# Reading an Acidic, Greasy Helical Face: A Minibinder Against a PadR C-Terminal Domain

The target is the C-terminal domain-containing protein of a PadR transcription regulator from Chloroflexota, and the binder is a minibinder of 64 residues. The site poses a mixed chemical problem. Target helices offer methionine, leucine, isoleucine and alanine side chains, which favor apolar partners, but glutamates and aspartates are scattered among them, and a glycine-containing loop lies at one edge. A binder has to cover the greasy patches and also answer the negative charge.

Target sequence: MSAVLGKLKQLEKYVTLTGGTSHDPVLELALGKLVSREAIQLERQKARLQAQLEIFEQQYGMNTDVFYARFEQGELGDKMDFIEWAATCEMVGNLEKQLAALGTEKSDLQ

Starting binder sequence: MASRRRARGGRGYRKEFMALMREIKRQRASPEEIVEIVEEFTREFDDPEQLPRYLSIVFLYVAQ

Predicted structure:
């Protein structure tokens, strides 16, 4: 993993130098598969964490958005479940940011 | 023998643990550093039996 960013920078330089169009459909396909594979893994992780959020919601009879607001305001006691629930909420948010980065074709990062 | 959590005034240990966990992730702390940091945190609570659960949460959190 430590070498991944270096390889991506090498590919960026290569594509920039070659002008980038119609040259290499194999490279485009391979990069697309890499991005798709990563997105699939992130979606699986997100689905598992969302299922855990649903379990907490059923257990406590409270929507996660309401829970998180109360947790941040200190309205809830010091219970380990609440720490885990809040951490899970943040992990889902981070996965959503990562998924957006992988699918940025229509977003701000053209 | 006042609890350190109560000495922090209107801030419960929940927010302190969340901030600690975010910092552990940002630093990219090693597994050994994570254990040391979380052990020290649980000593400040009167709650050593929760250590495995805290560790599980932190390791999962840094992986996301």
């Amino acid at each position: 993993m430590s070498a991944v960013l270096g390889k991506l920078k090498q590919l960026e330089k290569y594509v920039t130098l070659t002008g980038g169009t119609s040259h290499d459909p194999v490279l485009e396909l391979a990069l697309g598969k890499l991005v798709s594979r990563e997105a699939i893994q992130l979606e699986r992780q997100k689905a598992r964490l969302q299922a855990q959020l649903e379990i907490f919601e059923q257990q406590y009879g409270m929507n996660t958005d309401v829970f998180y607001a109360r947790f941040e305001q200190g309205e809830l006691g010091d219970k380990m479940d609440f720490i885990e629930w809040a951490a899970t909420c943040e992990m889902v948010g981070n996965l959503e940011k990562q998924l957006a980065a992988l699918g940025t074709e229509k977003s701000d990062l053209q | 023998m006042a609890s350190r959590r109560r000495a922090r005034g209107g801030r419960g240990y929940r927010k302190e643990f969340m901030a600690l966990m975010r910092e552990i992730k940002r630093q990219r702390a090693s597994p050994e550093e994570i254990v040391e940091i979380v052990e020290e945190f649980t000593r400040e609570f009167d709650d050593p039996e929760q250590l495995p659960r805290y560790l599980s949460i932190v390791f999962l959190y840094v992986a996301q």

The structures and the outcomes below are all computed by prediction models, not measured, and real binding may differ.

In the starting model, helices 1 and 3 of the binder carry the interface. From helix 1, Tyr13, Phe17, Met18 and Met21 supply largely apolar contacts, while Lys15 and Arg22 pair with the target's Glu72 and Glu90. From helix 3, Arg53 forms salt bridges with the target's Asp81 and Glu84, and Tyr54, Ile57, Leu60 and Tyr61 line up along its Met80, Ile83 and Met91. Each step below changes the current lead, the best design so far.

## Step 1: p.Tyr54Ile and p.Tyr61Leu

Both mutations replace a tyrosine on binder helix 3 with an aliphatic residue. Tyr54 rests against the target's Met80 and Ile83. Tyr61 lies against Met91 and hydrogen-bonds to Glu90.

The pair is predicted to be strongly destabilizing for binding, so the starting design remains the current lead. The model no longer places either new side chain reliably at the interface. A plausible reason is the loss of two aromatic rings and of a polar partner for Glu90, though the two mutations cannot be separated here.

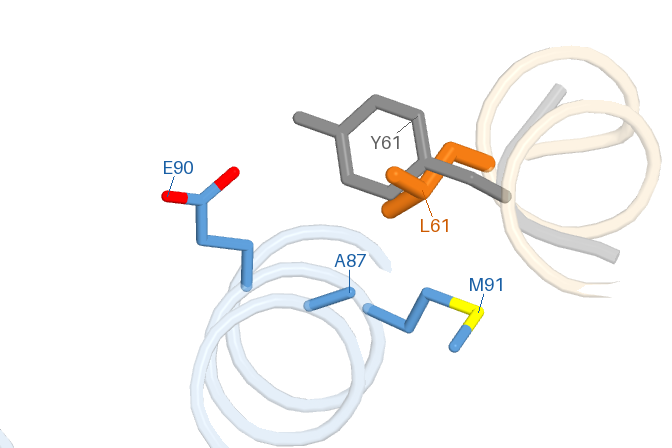
Close-up of p.Tyr61Leu, with the old side chain in gray, the new one in orange and the target's Ala87, Glu90 and Met91 in blue. Each close-up shows one of several predicted models, with close polar atoms joined by dashes; the text follows the consensus of the predictions, so the two can differ.

## Step 2: p.Gly12Ser

Gly12 sits near the start of binder helix 1 and has no lasting contact with the target. The mutation adds a small hydroxyl-bearing side chain.

Swap in p.Gly12Ser and the binder is expected to bind about as well as the current lead, which is kept. Ser12 only grazes the target's Asp78, while Met18 of the binder loses its contact with Ala87. A small polar group at the margin probably has little to contribute.

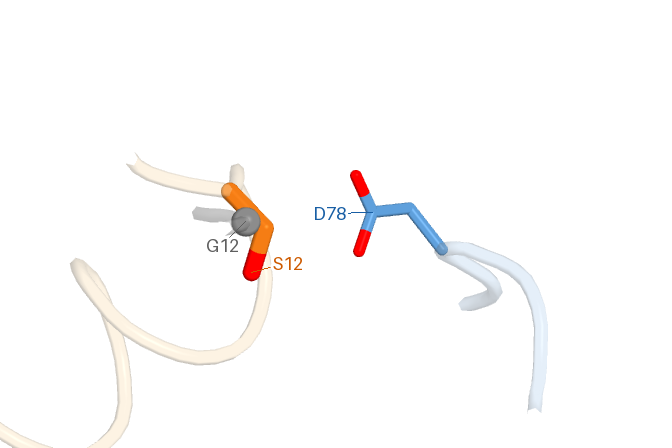
Close-up of p.Gly12Ser beside the target's Asp78.

## Step 3: p.Arg53Val and p.Tyr54Trp

These neighbors lie on binder helix 3. Arg53 touches the target's Met80 and Asp81 and forms salt bridges with Asp81 and Glu84. Tyr54 covers Met80 and Ile83. One mutation removes a charge; the other enlarges an aromatic ring.

For the binder in complex with the target, this double variant is predicted to be a strongly affinity-reducing change, and it is not carried forward. Trp54 keeps both of the old contacts, but Val53 keeps only Met80, and the binder's Met21 loses Ala87. The missing salt bridges are the likeliest cause, although the pair does not prove it.

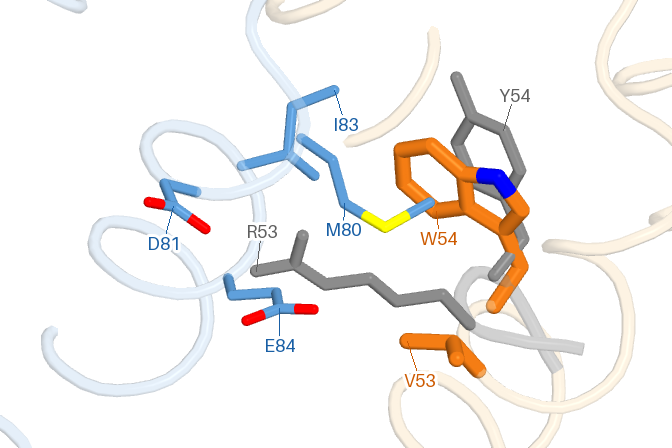
Close-up of p.Arg53Val and p.Tyr54Trp with the target's Met80, Asp81, Ile83 and Glu84.

## Step 4: p.Phe17His

Phe17, in the middle of binder helix 1, lies against the target's Ile83. The mutation exchanges its apolar ring for a smaller, more polar one.

As a variant of the current lead, p.Phe17His is predicted to be a stronger binder of the target, and it becomes the new current lead. His17 still touches Ile83. Elsewhere, the binder's Tyr61 gains contact with Glu90, and Met18 gives up Phe71. The contact at position 17 itself hardly changes, so it does not explain the gain; a more polar ring may simply suit this partly acidic surroundings better.

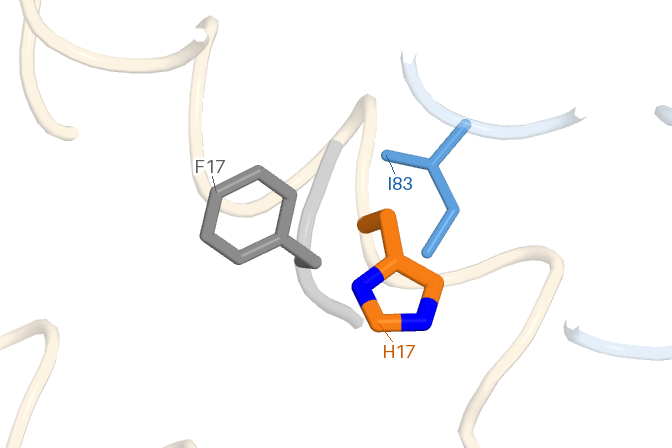
Close-up of p.Phe17His against the target's Ile83.

## Step 5: p.Tyr13Arg

Tyr13 is near the start of binder helix 1. It met the target's Asp78 and Ile83 in the starting model, but in the current lead it has no steady partner. The mutation brings in a long, positively charged side chain.

Relative to the current lead, binding is predicted to improve, and p.Tyr13Arg is carried forward. Arg13 makes only a light contact with Asp78, and the binder's Arg53 loses its packing against Asp81. Attraction between a positive charge and the acidic Asp78 is a reasonable explanation, but so slight a contact supports it only weakly.

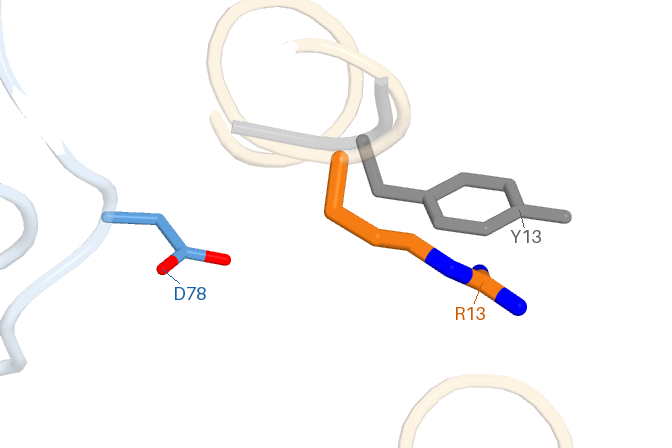
Close-up of p.Tyr13Arg near the target's Asp78.

## Step 6: p.His17Tyr and p.Arg53Leu

His17 on binder helix 1 touches the target's Ile83. Arg53 on helix 3 lies over Met80 and holds salt bridges with Asp81 and Glu84. The mutations restore a larger aromatic ring at the first position and place an aliphatic chain at the second.

The verdict is predicted to be strongly destabilizing for binding, and the current lead stands. Tyr17 keeps Ile83 and Leu53 keeps Met80, but both salt bridges vanish. The binder's Arg14 and Lys15 shift their contacts around the loop, Tyr54 loses Ile83, and Ile57 loses Met80. Losing the charge at position 53 probably matters, though the share due to Tyr17 is unknown.

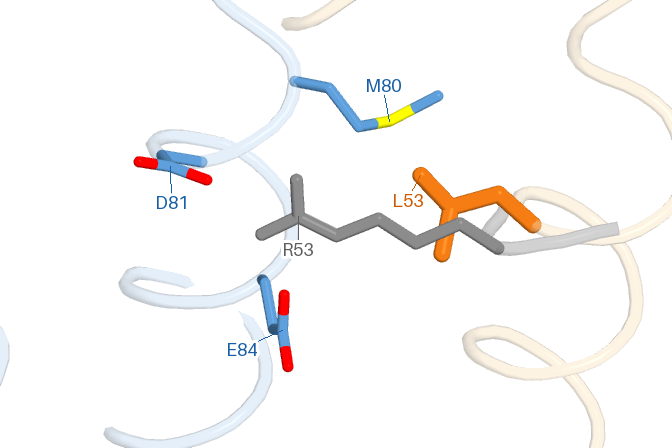
Close-up of p.Arg53Leu with the target's Met80, Asp81 and Glu84.

## Step 7: p.Phe45Tyr

Phe45 lies in a binder loop and makes a marginal contact with the target's Met80. The mutation keeps the ring and adds a hydroxyl.

Swap in p.Phe45Tyr and the binder is expected to end up weaker, so Phe45 stays. Tyr45 has no lasting contact with the target. The added polarity may fit poorly beside Met80, but the original contact is too thin to account for the result with confidence.

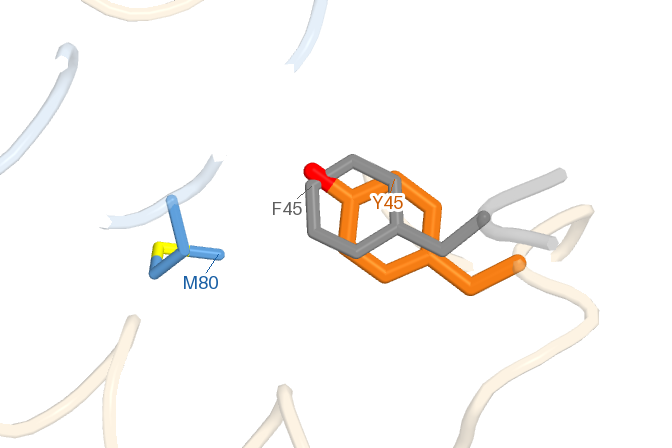
Close-up of p.Phe45Tyr near the target's Met80.

## Step 8: p.Met18Arg

Met18 on binder helix 1 nestles against the target's Ala86, Ala87 and Glu90. The mutation replaces a flexible apolar chain with a longer, charged one.

This variant is predicted to be a strongly affinity-reducing change, and Met18 is retained. The model finds no dependable placement for Arg18. Burying a charge against two alanines is likely costly, even with the acidic Glu90 close by.

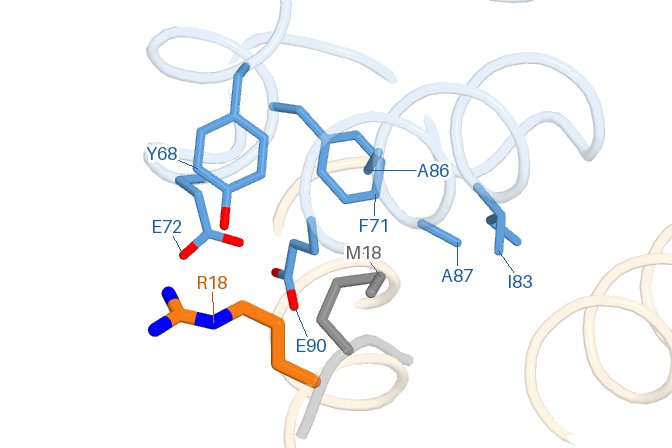
Close-up of p.Met18Arg, the variant laid onto the earlier design's pose, with the target's Tyr68, Phe71, Glu72, Ile83, Ala86, Ala87 and Glu90.

## Step 9: p.Glu39Arg

Glu39 belongs to binder helix 2 and has no steady contact with the target. The mutation reverses its charge.

As a variant of the current lead, p.Glu39Arg is predicted to be an equally effective binder of the target; the lead is unchanged. Arg39 also finds no target partner. The hydrogen bond from the binder's Lys15 side chain to the backbone of Glu72 disappears, with no visible penalty. Distance from the interface probably explains the tolerance.

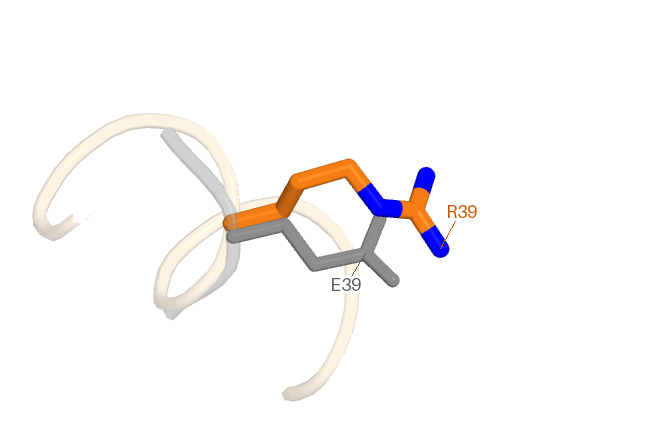
Close-up of p.Glu39Arg, with no target residue close enough to be drawn.

## Step 10: p.Arg14Gln

Arg14 on binder helix 1 reaches the target's loop. It touches Gly74, Leu76, Gly77 and Asp78, and its side chain hydrogen-bonds to the backbones of Gly74 and Leu76. The mutation yields a shorter, uncharged amide.

Relative to the current lead, binding is predicted to persist essentially unchanged, and Arg14 remains. Gln14 touches Phe71, Gly74, Gly77 and Asp78, and its side chain hydrogen-bonds to the backbone of Gly77. The binder's His17 gains a hydrogen bond to Asp78, while Lys15 loses its bond to the Glu72 backbone. Glutamine, also able to hydrogen-bond, seems an adequate substitute.

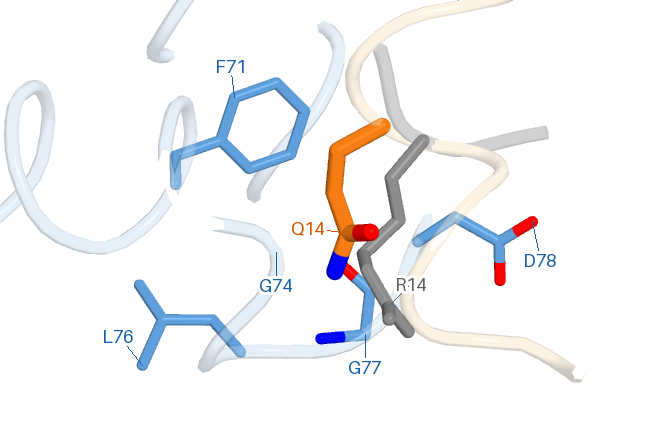
Close-up of p.Arg14Gln with the target's Phe71, Gly74, Leu76, Gly77 and Asp78.

## Step 11: p.Met21Phe and p.Gln64Asn

Met21 on binder helix 1 only skims the target's Ile83 and Ala87. Gln64, at the binder's C-terminal end, touches Gln45 and Met91, and its backbone hydrogen-bonds to Asn94 and Gln98. One mutation introduces an aromatic ring; the other shortens an amide side chain.

The pair is predicted to be stabilizing for binding and becomes the new current lead. Phe21 now sits firmly against Ile83 and Ala87. Asn64 keeps Gln45 and Met91, adds a hydrogen bond to Gln45, and retains the backbone bond to Asn94 but not the one to Gln98. Fuller apolar coverage by Phe21 may help, but neither mutation can claim the gain alone.

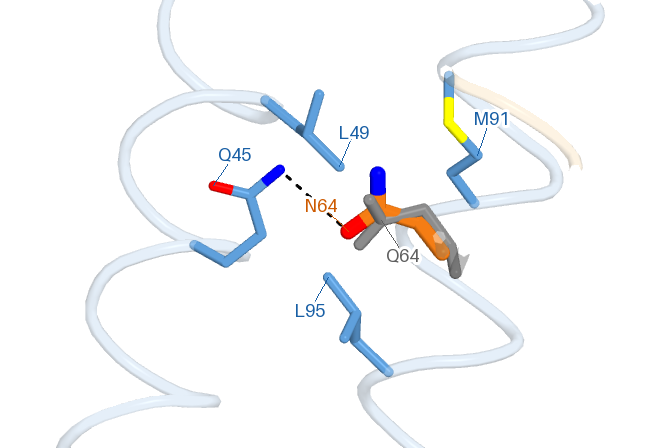
Close-up of p.Gln64Asn with the target's Gln45, Leu49, Met91 and Leu95.

## Step 12: p.His17Phe

In the current lead, His17 touches both Asp78 and Ile83 of the target. This mutation returns the original phenylalanine to the position, now in a changed background.

Swap in p.His17Phe and the binder is expected to be weaker, so His17 stays. Phe17 holds Ile83 but loses Asp78, and the binder's Phe21 loses Ala87. An apolar ring is probably a poorer neighbor for the acidic Asp78, which agrees with the prediction for the reverse change in Step 4.

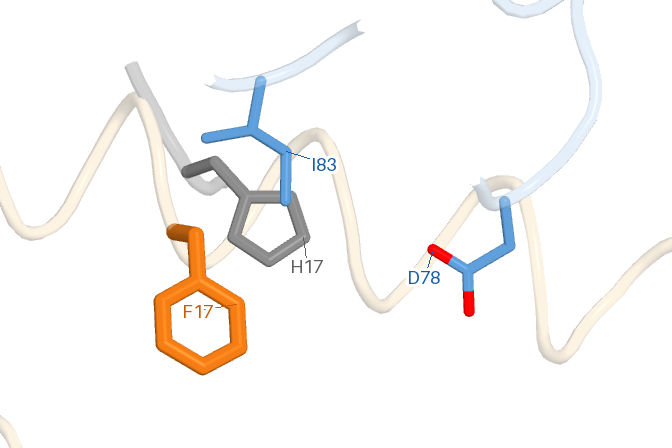
Close-up of p.His17Phe with the target's Asp78 and Ile83.

## Step 13: p.Lys25Leu

Lys25, farther along binder helix 1, brushes the target's Asn94. The mutation replaces a charged chain with an apolar one.

The variant is predicted to be an affinity-reducing change, and Lys25 is kept. Leu25 touches Asn94 just as lightly, but the hydrogen bond from the binder's Asn64 backbone to Asn94 is lost. An apolar side chain probably gains little beside a polar asparagine.

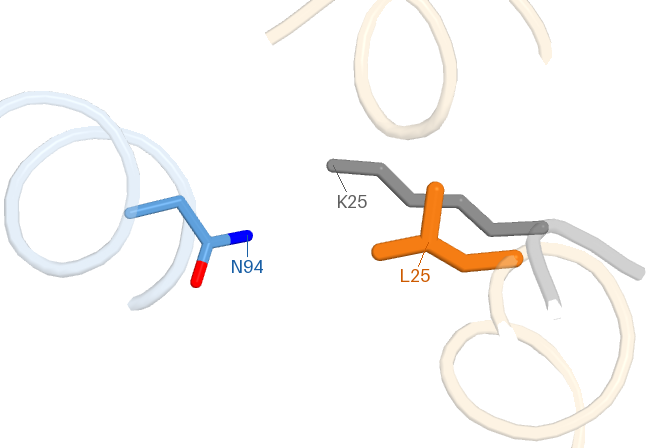
Close-up of p.Lys25Leu near the target's Asn94.

## Step 14: p.Ile57Gln

Ile57 on binder helix 3 lies against the target's Met80 and Glu84. The mutation puts a polar amide in place of a branched apolar chain.

As a variant of the current lead, p.Ile57Gln is predicted to be a weaker binder of the target, and it is set aside. Gln57 keeps Glu84 and reaches Ala87, but loses Met80. The polar group is likely a worse match for methionine than isoleucine is.

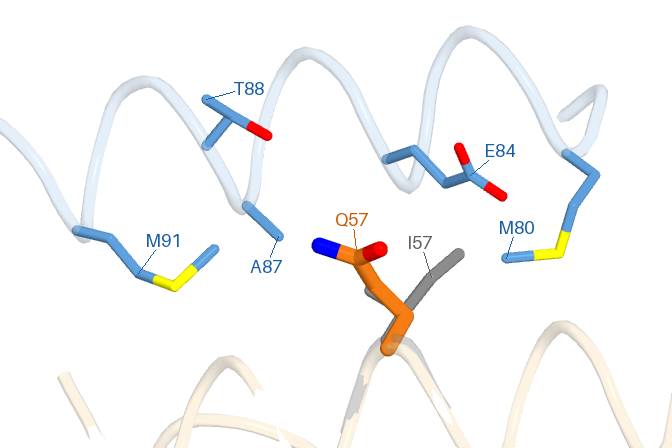
Close-up of p.Ile57Gln with the target's Met80, Glu84, Ala87, Thr88 and Met91.

## Step 15: p.Arg53Tyr and p.Ile57Asp

Both positions lie on binder helix 3. Arg53 contacts the target's Met80 and forms salt bridges with Asp81 and Glu84; Ile57 touches Met80 and Glu84. The mutations remove a positive charge and add a negative one.

Relative to the current lead, binding is predicted to deteriorate sharply, and the lead is unchanged. Neither new side chain receives a trustworthy position. With two acidic target residues nearby, the shift toward negative charge is a likely cause, but this pair does not divide the blame.

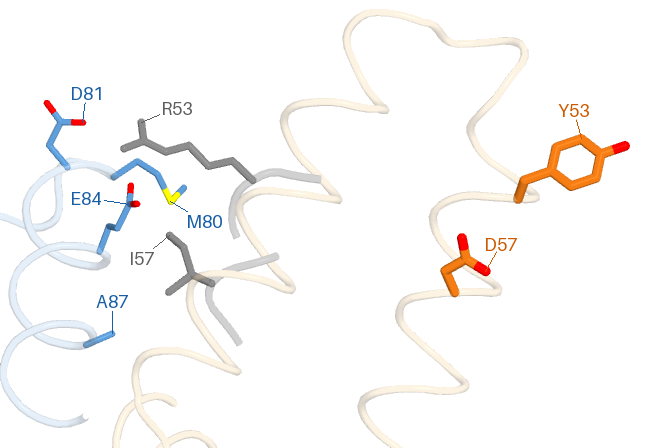
Close-up of p.Arg53Tyr and p.Ile57Asp, the variant laid onto the earlier design's pose, with the target's Met80, Asp81, Glu84 and Ala87.

## Step 16: p.Lys15Arg

Lys15 on binder helix 1 touches the target's Gln73, and its side chain hydrogen-bonds to the backbone of Glu72. The mutation preserves the positive charge in a different head group.

The change is predicted to be neutral for binding, and Lys15 remains in the lead. Arg15 keeps the hydrogen bond to the Glu72 backbone but drops the contact with Gln73. The shared charge and hydrogen-bonding ability probably make the two interchangeable here.

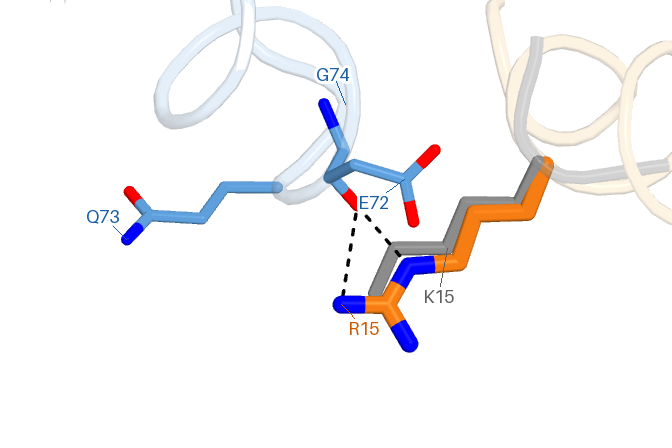
Close-up of p.Lys15Arg with the target's Glu72, Gln73 and Gly74.

## Step 17: p.Arg53Tyr

This mutation tests tyrosine at position 53 with Ile57 intact. Arg53 again begins with its contact to the target's Met80 and its salt bridges to Asp81 and Glu84.

Swap in p.Arg53Tyr and the binder is expected to be far weaker; Arg53 stays. Tyr53 still touches Met80, but both salt bridges are gone and the whole binder shifts. His17 loses Ile83, Phe21 loses Ala87, and Arg22 loses its salt bridge with Glu72. An uncharged ring probably cannot replace arginine between two acids. This change alone is enough for a large predicted loss, so the added effect of Asp57 in Step 15 stays unresolved.

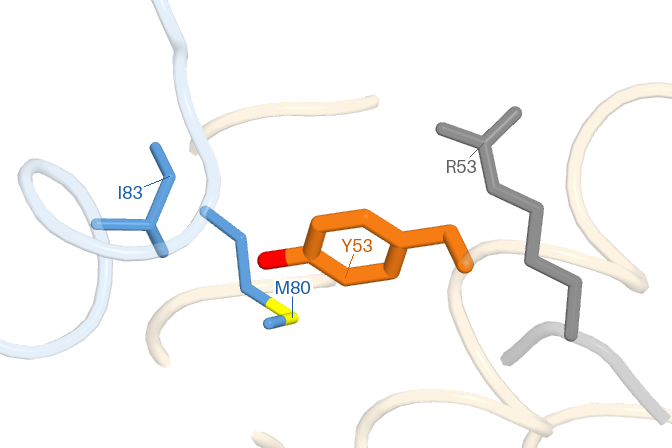
Close-up of p.Arg53Tyr, the old binder laid onto the new pose, with the target's Met80 and Ile83.

## The final design

The best design overall is the lead from Step 11. It combines p.Tyr13Arg, p.Phe17His, p.Met21Phe and p.Gln64Asn, and is predicted to bind far better than the starting design.

Final binder sequence: MASRRRARGGRGRRKEHMALFREIKRQRASPEEIVEIVEEFTREFDDPEQLPRYLSIVFLYVAN

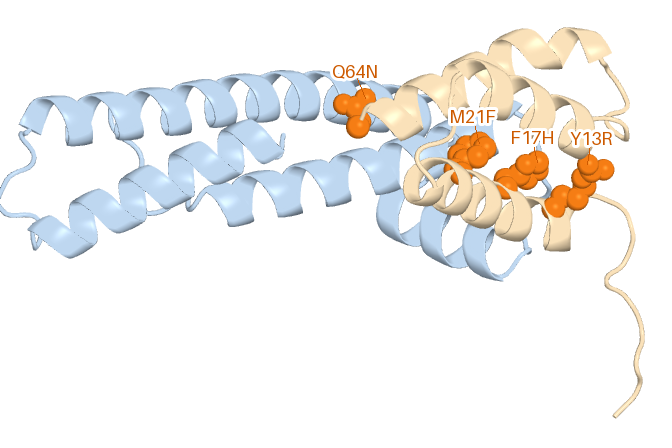
The whole final complex, with the target in pale blue, the binder in pale orange, and the side chains that differ from the start as orange spheres.

## What this target wants from a binder

The predictions favor a binder that meets the target's acids with positive charge and its greasy patches with apolar side chains. Arg53 is the clearest case: valine, leucine and tyrosine all keep Met80 in at least one model, yet every variant lacking the arginine falls sharply, and tyrosine does so on its own. Keep a positive charge facing Asp81 and Glu84.

Position 18 favors methionine against Ala86 and Ala87, and a charge there should be avoided. Position 57 favors isoleucine over glutamine beside Met80. Position 17 favors histidine over phenylalanine near Asp78 and Ile83, in two backgrounds; tyrosine there is unresolved. Tyr54 and Tyr61 are best kept together, since their joint replacement by aliphatic residues is costly, though their separate shares are unknown.

Arginine at position 13 is favored, and Lys25 and Phe45 are better left alone, even though their contacts explain little. Phe21 and Asn64 are favored as a pair. Position 15 accepts lysine or arginine, and position 14 accepts arginine or glutamine. Positions 12 and 39 tolerate the changes tried, so they offer freedom more than affinity.